The target is the lipocalin-like domain-containing protein from Zhouia amylolytica.

Target sequence: MKLYKIMILLLTMSTMIGCENDDSDDTISGTYQGTFTVTDPEGQTFTEDVTVIFSGNQYSSSLRGSGSYIQKSKTMIFSDKNIWTAEFDWGLILNGVYAYEFGKNSLRLTKGNGEQFPTYQYDLVKSE

Starting nanobody, numbered sequentially along the chain: QVQLQESGGGLVQAGGSLRLSCAASGSDFRILITGWYRQAPGKQRELLASIGLFDRTSYADSVKDRFTISRDNAKNTVYLQINSLKPEDTAVYYCNSLIVEKGRPAEDYWGQGTQVTVSS

This is the structural model for those sequences.
């Protein structure tokens, strides 16, 4: 039983709990609705309505993209599981690494900085 | 309901040109990207050209010096100009558009295809 105490202490000291969903304000679940905006380096914009559903470690977008995601402290990583047969602007698919800003009922996802490539941004509000 | 219709195919001699059209019809829709594809008998469908947001275009290496994609937003029509045609270009040509309709998820729409036949 002393080995369990030492192993428990080592596990608790290396705790991954604080790196996962350690705060209820950081937990993303449910249906989020809002806008998807593409801004090119010249400042032209395209905006469309979007719904993104989060359930466990899974996500689904009404525009394109569905699969699993990983939430880190400042980024979310979306892994789209679909096979696409066309070479499109891949930024239109919710896939890859996004910076996020998570509020009480809001979520902003941003990819790109608008310098050489467009910025792809989701501005979402949790709905029921 | 949105529909895509290709036109402009036909029989042409080698070295000739055709202009293919992909017309979208319906109400309350927006086109995000349109791609032109072709498929010859016994071969896989291949992407030739696409036009997306802000008129950004992309071309397969095999056709980029002969084919030009463009669009007329007033007519909801995407064009593929195909020049210097060779017998190897003989195929059914298809358009695909990623379309957003009010109240629905974005969805890919395919036209029925238009035959291009290049005689030597």
């Amino acid at each position: 039983m002393k080995l369990y105490k030492i192993m428990i202490l080592l596990l608790t000291m290396s705790t991954m709990i604080g790196c996962e969903n350690d705060d209820s304000d950081d937990t993303i679940s449910g249906t989020y609705q809002g806008t998807f905006t593409v801004t090119d380096p010249e400042g032209q914009t395209f905006t469309e309505d979007v719904t993104v559903i989060f359930s466990g470690n899974q996500y689904s977008s009404s525009l394109r993209g569905s699969g699993s995601y990983i939430q880190k402290s400042k980024t979310m990583i979306f892994s789209d599981k679909n096979i696409w047969t066309a070479e499109f602007d891949w930024g239109l698919i919710l896939n890859g690494v996004y910076a996020y800003e998570f509020g009480k009922n809001s979520l902003r996802l941003t990819k790109g900085n608008g310098e050489q490539f467009p910025t792809y941004q989701y501005d979402l509000v949790k709905s029921e | 309901q949105v529909q895509l219709q290709e036109s402009g195919g036909g029989l042409v001699q080698a070295g000739g040109s055709l202009r293919l059209s992909c017309a979208a019809s319906g109400s309350d829709f927006r086109i995000l990207i349109t791609g032109w594809y072709r498929q010859a008998p016994g071969k896989q469908r291949e992407l030739l050209a696409s036009i997306g947001l802000f008129d950004r275009t992309s071309y397969a290496d095999s056709v980029k010096d002969r084919f030009t994609i463009s669009r007329d937003n007033a007519k909801n029509t995407v064009y593929l100009q195909i020049n210097s045609l060779k017998p190897e270009d003989t195929a059914v040509y298809y358009c695909n558009s990623l379309i957003v309709e009010k109240g629905r998820p974005a969805e890919d729409y395919w036209g029925q295809g238009t035959q291009v036949t290049v005689s030597s």

All structures and binding effects described here are computed predictions, not laboratory measurements.

## Variant 1: Phe54 to His

Phe54 to His on the binder lowers predicted binding relative to the running best, here the starting design. In CDR2, Phe54 rests against the target's Val38, Asp40, Gln44, Thr45 and Phe46, a broad patch of strand surface. Histidine keeps a flat ring but is smaller and more polar, so it probably covers that patch less well. The variant has no reliable pose to confirm this, and Phe54 stays.

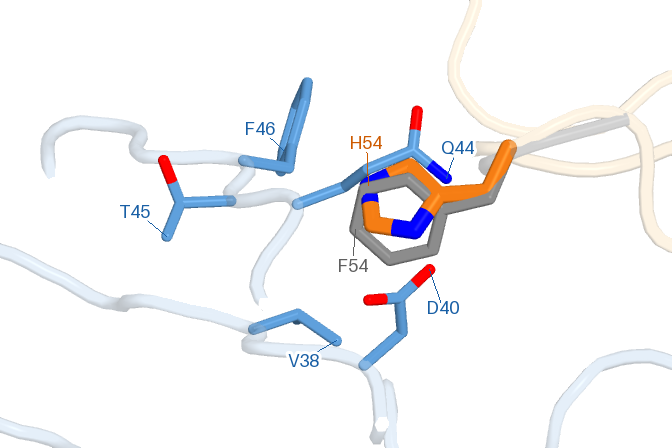
Phe54 to His, overlaid on the earlier pose, with the old side chain in gray, the new one in orange, and target Val38, Asp40, Gln44, Thr45 and Phe46 in blue. Dashes in these pictures mark polar contacts in a single prediction; some don't hold up in repeat predictions, and the text doesn't count them.

## Variant 2: Leu98 to Phe

For Leu98 to Phe, the model reports impaired binding to the target. Leu98, in the binder's CDR3, lies against the target's Arg64. An aromatic ring can stack on arginine, but it is also bulkier and stiffer than leucine and may not fit here. With the complex too uncertain to read, that remains a guess. Leu98 is retained.

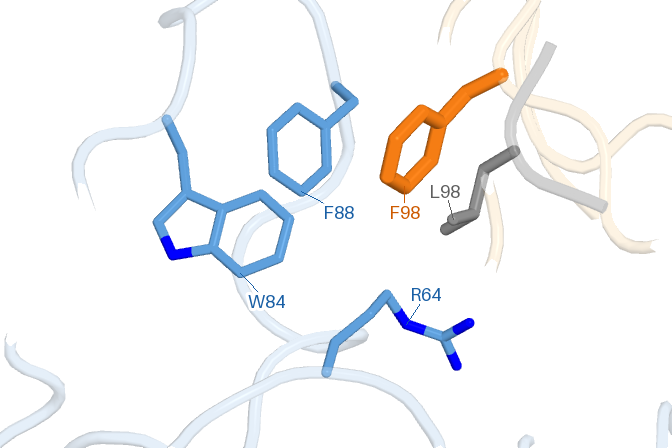
Leu98 to Phe, with target Arg64, Trp84 and Phe88.

## Variant 3: Leu53 to Val, Phe54 to Ser

If Leu53 to Val and Phe54 to Ser are applied together, binding is expected to go down. These CDR2 neighbors share the target's Val38 and Phe46, and Leu53 also reaches its helical Leu92. Both replacements remove nonpolar surface, which plausibly leaves the patch poorly covered. No dependable pose emerges, their effects cannot be separated, and neither is kept.

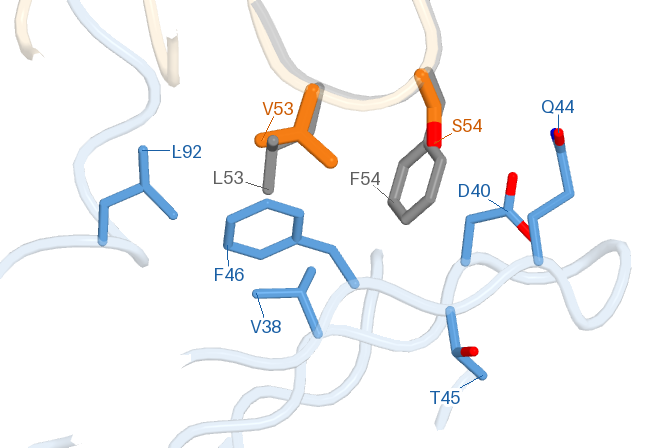
Leu53 to Val and Phe54 to Ser, overlaid on the earlier pose, with target Val38, Asp40, Gln44, Thr45, Phe46 and Leu92.

## Variant 4: Val100 to Leu

With Val100 to Leu in place, the target is predicted to be engaged better than by the running best. This CDR3 position touches the target's Glu48 and Leu63 both before and after, so the longer side chain may simply fill the same space more snugly.

There are shifts elsewhere too. The binder's framework Tyr37 gains a hydrogen bond to the backbone of target Glu87, while binder Asn96 and Leu98 settle against target Ala86 and Phe88, respectively. Binder Pro105 loses its packing on target Ser62. Some of the benefit may therefore come from a reseating of the nanobody. This variant becomes the running best.

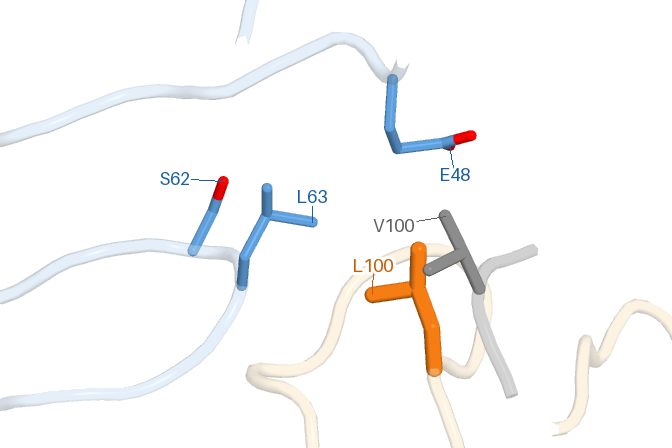
Val100 to Leu, with target Glu48, Ser62 and Leu63.

## Variant 5: Leu53 to Ile, Leu100 to Ala

Leu53 to Ile with Leu100 to Ala on the binder sends predicted binding far below the running best. Isoleucine moves the branch point next to the backbone, changing the shape offered to the target's Val38, Phe46 and Leu92. Alanine removes most of the side chain that meets target Glu48 and Leu63. Either could be costly, and the model cannot place the binder with confidence. Both leucines stay.

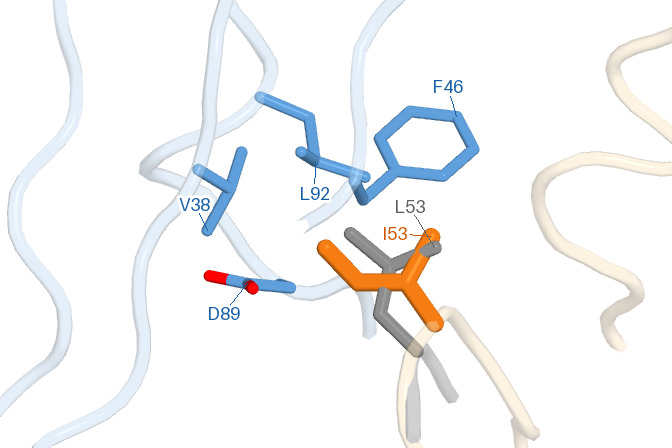
Leu53 to Ile, with target Val38, Phe46, Asp89 and Leu92.

## Variant 6: Pro105 to Ile, Glu107 to Asp

The model's verdict on Pro105 to Ile with Glu107 to Asp is improved binding. Both lie in CDR3. Pro105 only grazes the target loop from Ser61 to Arg64, whereas Ile105 packs against Leu63 and hydrogen-bonds to Arg64 through its own backbone. Glu107 forms a salt bridge with target Arg64, but the shorter Asp107 takes different partners: it lies against Trp84, bonds to Thr85 through its main chain, and hydrogen-bonds to the backbone of Thr85 and Ala86.

CDR3 thus holds two target loops, which seems to outweigh the lost salt bridge and a new approach of binder Arg104 to the like-charged Arg64. The binder also gives up packing of Tyr37, Leu53 and Leu100 on target Ala86, Leu92 and Leu63, respectively. Neither replacement can be credited alone, and both are carried forward.

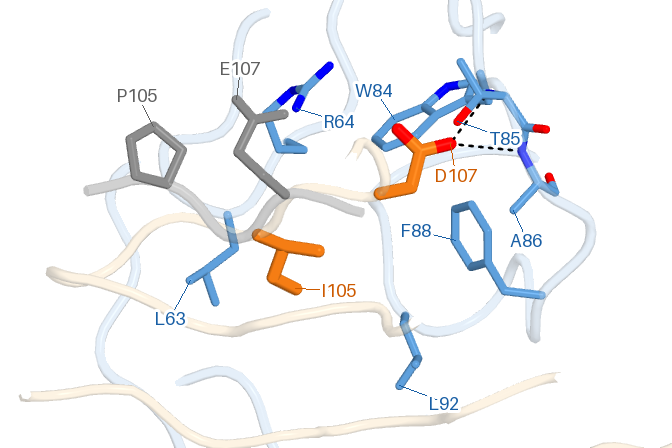
Pro105 to Ile and Glu107 to Asp, with the old binder overlaid on the new pose, beside target Leu63, Arg64, Trp84, Thr85, Ala86, Phe88 and Leu92.

## Variant 7: Asn96 to Tyr

If Asn96 to Tyr is introduced, binding is predicted to fall. At the base of CDR3, Asn96 sits against the target's Ala86, while the much larger tyrosine meets Phe88 instead. Binder Tyr37 and Leu53 recover their contacts with target Ala86 and Leu92, but Ile105 loses target Leu63. The ring may nudge CDR3 out of its seat, although these mixed changes do not settle the cause. Asn96 stays.

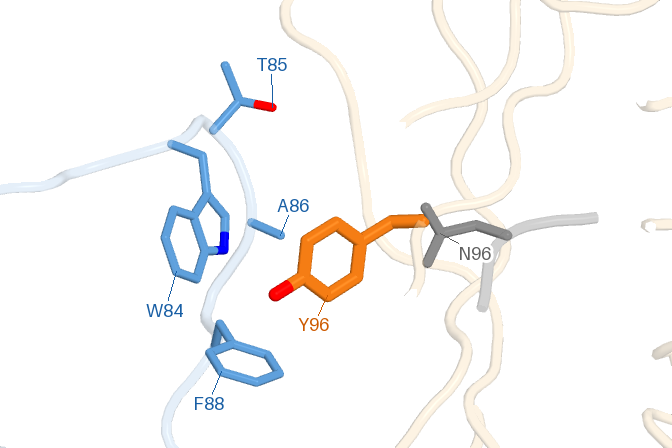
Asn96 to Tyr, with target Trp84, Thr85, Ala86 and Phe88.

## Variant 8: Leu100 to Lys

With Leu100 to Lys in place, the modelled binder engages the target far worse than the running best does. Leu100 packs on the target's Glu48, so lysine might seem a natural partner, yet no salt bridge appears. Lys100 lies against target Leu63 instead, and binder Ile105 loses its contact there. Binder Leu53 regains target Leu92, evidently without compensating. The likely problem is an unpaired charge in a site that suits nonpolar packing. Leu100 is kept.

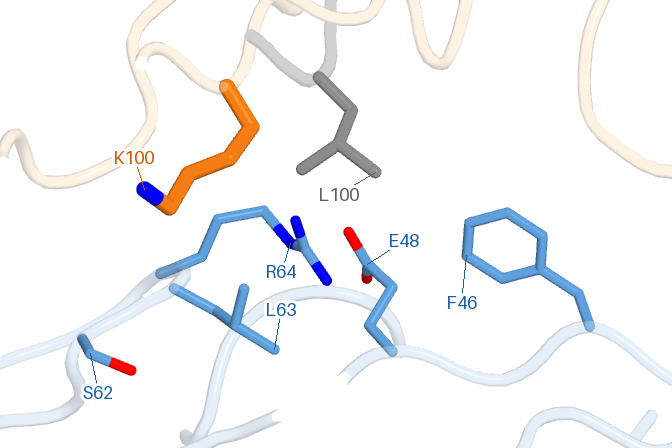
Leu100 to Lys, with target Phe46, Glu48, Ser62, Leu63 and Arg64.

## Variant 9: Asn96 to Asp, Ile105 to Leu

Asn96 to Asp with Ile105 to Leu on the binder brings predicted binding sharply down from the running best. Asp96 still touches the target's Ala86, but adds a negative charge beside an acidic loop. Leu105 moves to target Ser62, giving up both the Leu63 packing and the backbone bond to Arg64. Binder Leu100 and Ala106 take over Leu63, and Ala106 makes a main-chain bond with Ser62, much as in the starting design. The charge, the shifted loop or both could be responsible, and neither replacement is kept.

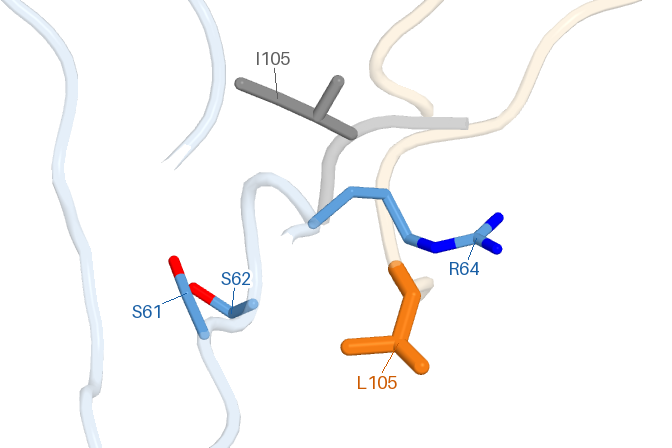
Ile105 to Leu, with the old binder overlaid on the new pose, beside target Ser61, Ser62 and Arg64.

## Variant 10: Leu32 to Trp, Leu53 to Met

For Leu32 to Trp with Leu53 to Met, the model gives severely impaired binding. Leu32 in CDR1 and Leu53 in CDR2 converge on the target's Phe46, with Leu53 also touching Val38. Both replacements are hydrophobic, but tryptophan is much bulkier and methionine longer and more flexible, so the trouble may be shape. There is no trustworthy pose to check, and the leucines remain.

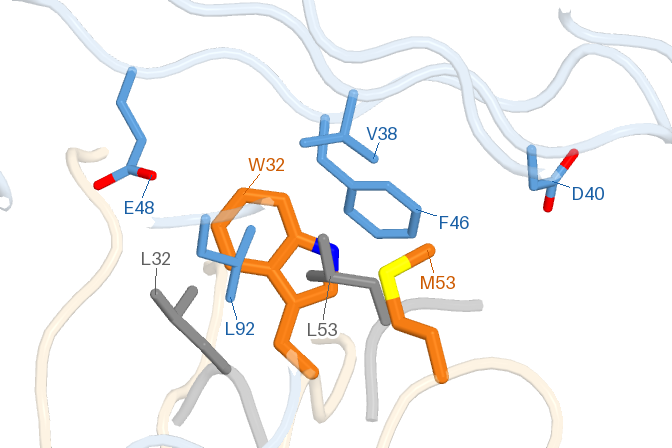
Leu32 to Trp and Leu53 to Met, with target Val38, Asp40, Phe46, Glu48 and Leu92.

## Variant 11: Phe54 to Ile

If Phe54 to Ile is applied, binding is expected to drop steeply. Isoleucine is nonpolar but lacks the broad, flat face that Phe54 lays over the target's Val38, Asp40 and Gln44 to Phe46. Again the binder finds no convincing position. Taken with the histidine result, this suggests that the site needs both the ring's shape and its hydrophobicity. Phe54 stays.

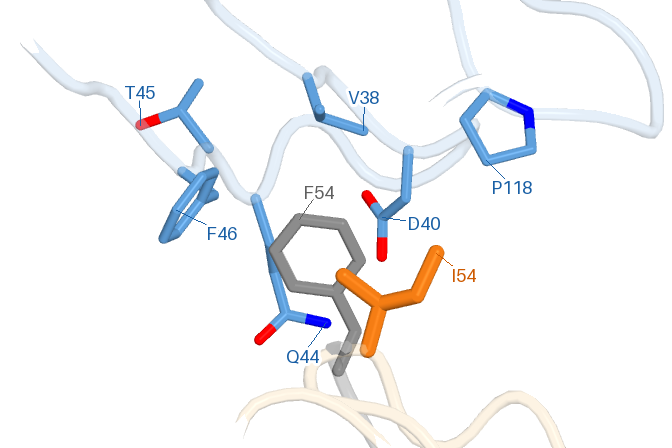
Phe54 to Ile, overlaid on the earlier pose, with target Val38, Asp40, Gln44, Thr45, Phe46 and Pro118.

## Variant 12: Leu32 to Pro

With Leu32 to Pro in place, predicted engagement of the target is much poorer than for the running best. Proline lacks the reach with which Leu32 meets the target's Phe46, and it constrains the CDR1 backbone. Lost packing and a distorted loop are both plausible, but the pose is too uncertain to distinguish them. Leu32 is retained.

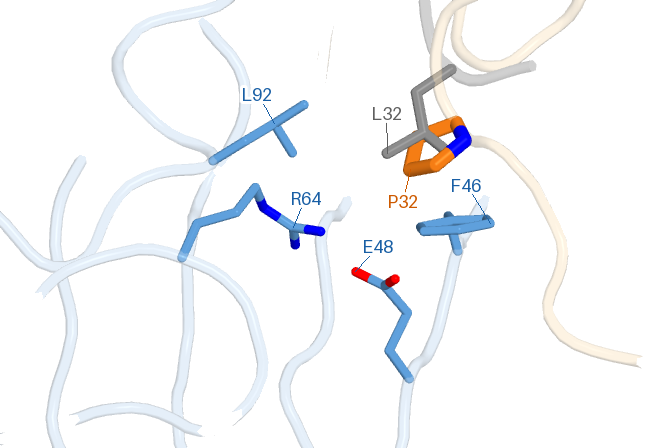
Leu32 to Pro, with target Phe46, Glu48, Arg64 and Leu92.

## Variant 13: Ile33 to Gln

Ile33 to Gln on the binder raises predicted binding far above the running best. Ile33, in CDR1, only packs against the target's Phe88. Glutamine preserves that contact and adds hydrogen bonds to the backbone of Glu87 and Asp89 on either side. Binder Asp107 also gains contact with Phe88. The amide probably satisfies main-chain polar groups that isoleucine cannot, so a position that looks hydrophobic benefits from a polar tip. This variant becomes the running best.

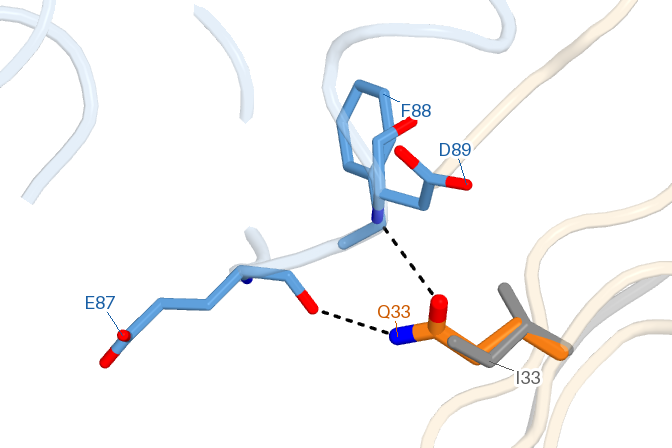
Ile33 to Gln, with target Glu87, Phe88 and Asp89.

## Variant 14: Arg30 to Trp, Ile105 to Leu

The model's result for Arg30 to Trp with Ile105 to Leu is greatly impaired binding. Arg30, in CDR1, lies on the target's Phe46 and forms a salt bridge with Glu48, whereas Trp30 makes no consistent contact. Leu105 again trades target Leu63 and Arg64 for Ser62, with binder Leu100 picking up Leu63 and Ala106 bonding to Arg64. Binder Gln33 loses its bond to target Glu87, and Leu100 leaves target Phe46.

Leu105 shifts the same way in both variants containing it, which makes it suspect, but it is never tested alone. Both replacements are dropped.

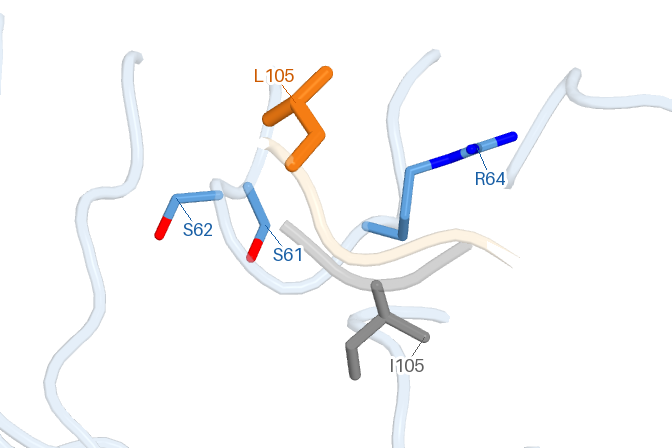
Ile105 to Leu, with the old binder overlaid on the new pose, beside target Ser61, Ser62 and Arg64.

## Variant 15: Arg30 to Lys

If Arg30 to Lys is applied, predicted binding stays about level. Lysine keeps the salt bridge with the target's Glu48 but loses the packing on Phe46, while binder Arg56 gains a contact with target Phe117. The positive charge appears to matter more than which side chain supplies it. Arg30 stays.

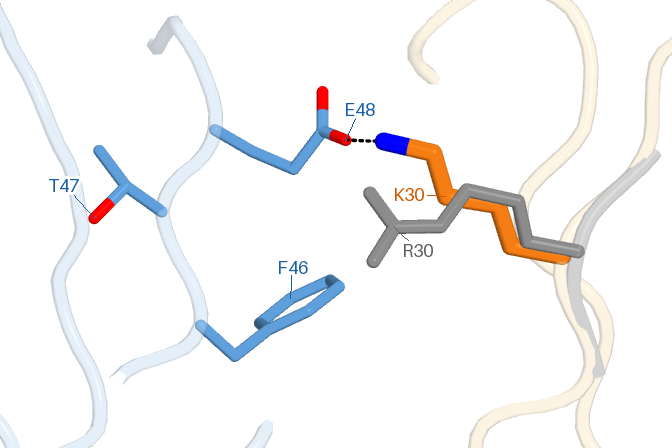
Arg30 to Lys, with target Phe46, Thr47 and Glu48.

## The best design and what the target wants

The best design is variant 13, which carries Ile33 to Gln, Val100 to Leu, Pro105 to Ile and Glu107 to Asp. It has a confidently modelled interface and is predicted to bind far better than the start.

Final sequence: QVQLQESGGGLVQAGGSLRLSCAASGSDFRILQTGWYRQAPGKQRELLASIGLFDRTSYADSVKDRFTISRDNAKNTVYLQINSLKPEDTAVYYCNSLILEKGRIADDYWGQGTQVTVSS

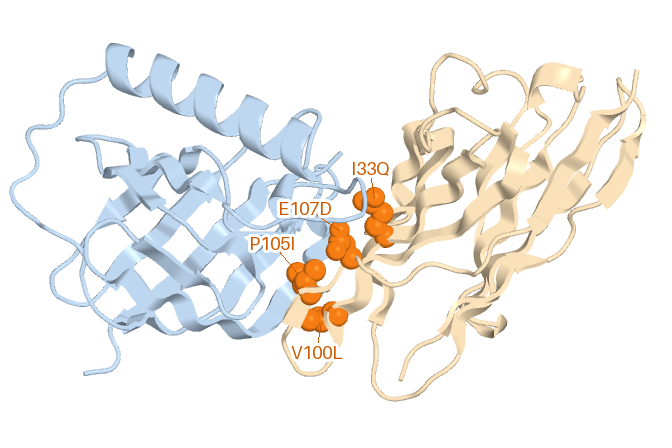
The final complex, with the target in pale blue, the binder in pale orange and the side chains that differ from the start as orange spheres.

The predictions favor close-fitting nonpolar cover for the target's strand surface around Val38 and Phe46, supplied by binder Leu32, Leu53, Leu100 and the aromatic Phe54. Beside it, target Glu48 is well served by arginine or lysine at binder position 30.

Along the target loop from Trp84 to Asp89, they favor hydrogen bonds to the backbone, from binder Gln33, Tyr37 and Asp107, together with Leu98 packing on target Phe88 and Leu92. At target Leu63 and Arg64, the preferred arrangement uses binder Ile105, though its contribution is never isolated.

The predictions argue against losing the phenylalanine at binder position 54, and against proline at 32, lysine at 100, tyrosine at 96 or phenylalanine at 98. Replacing Leu53, or putting leucine at 105, also looks risky, but that evidence comes only from paired replacements.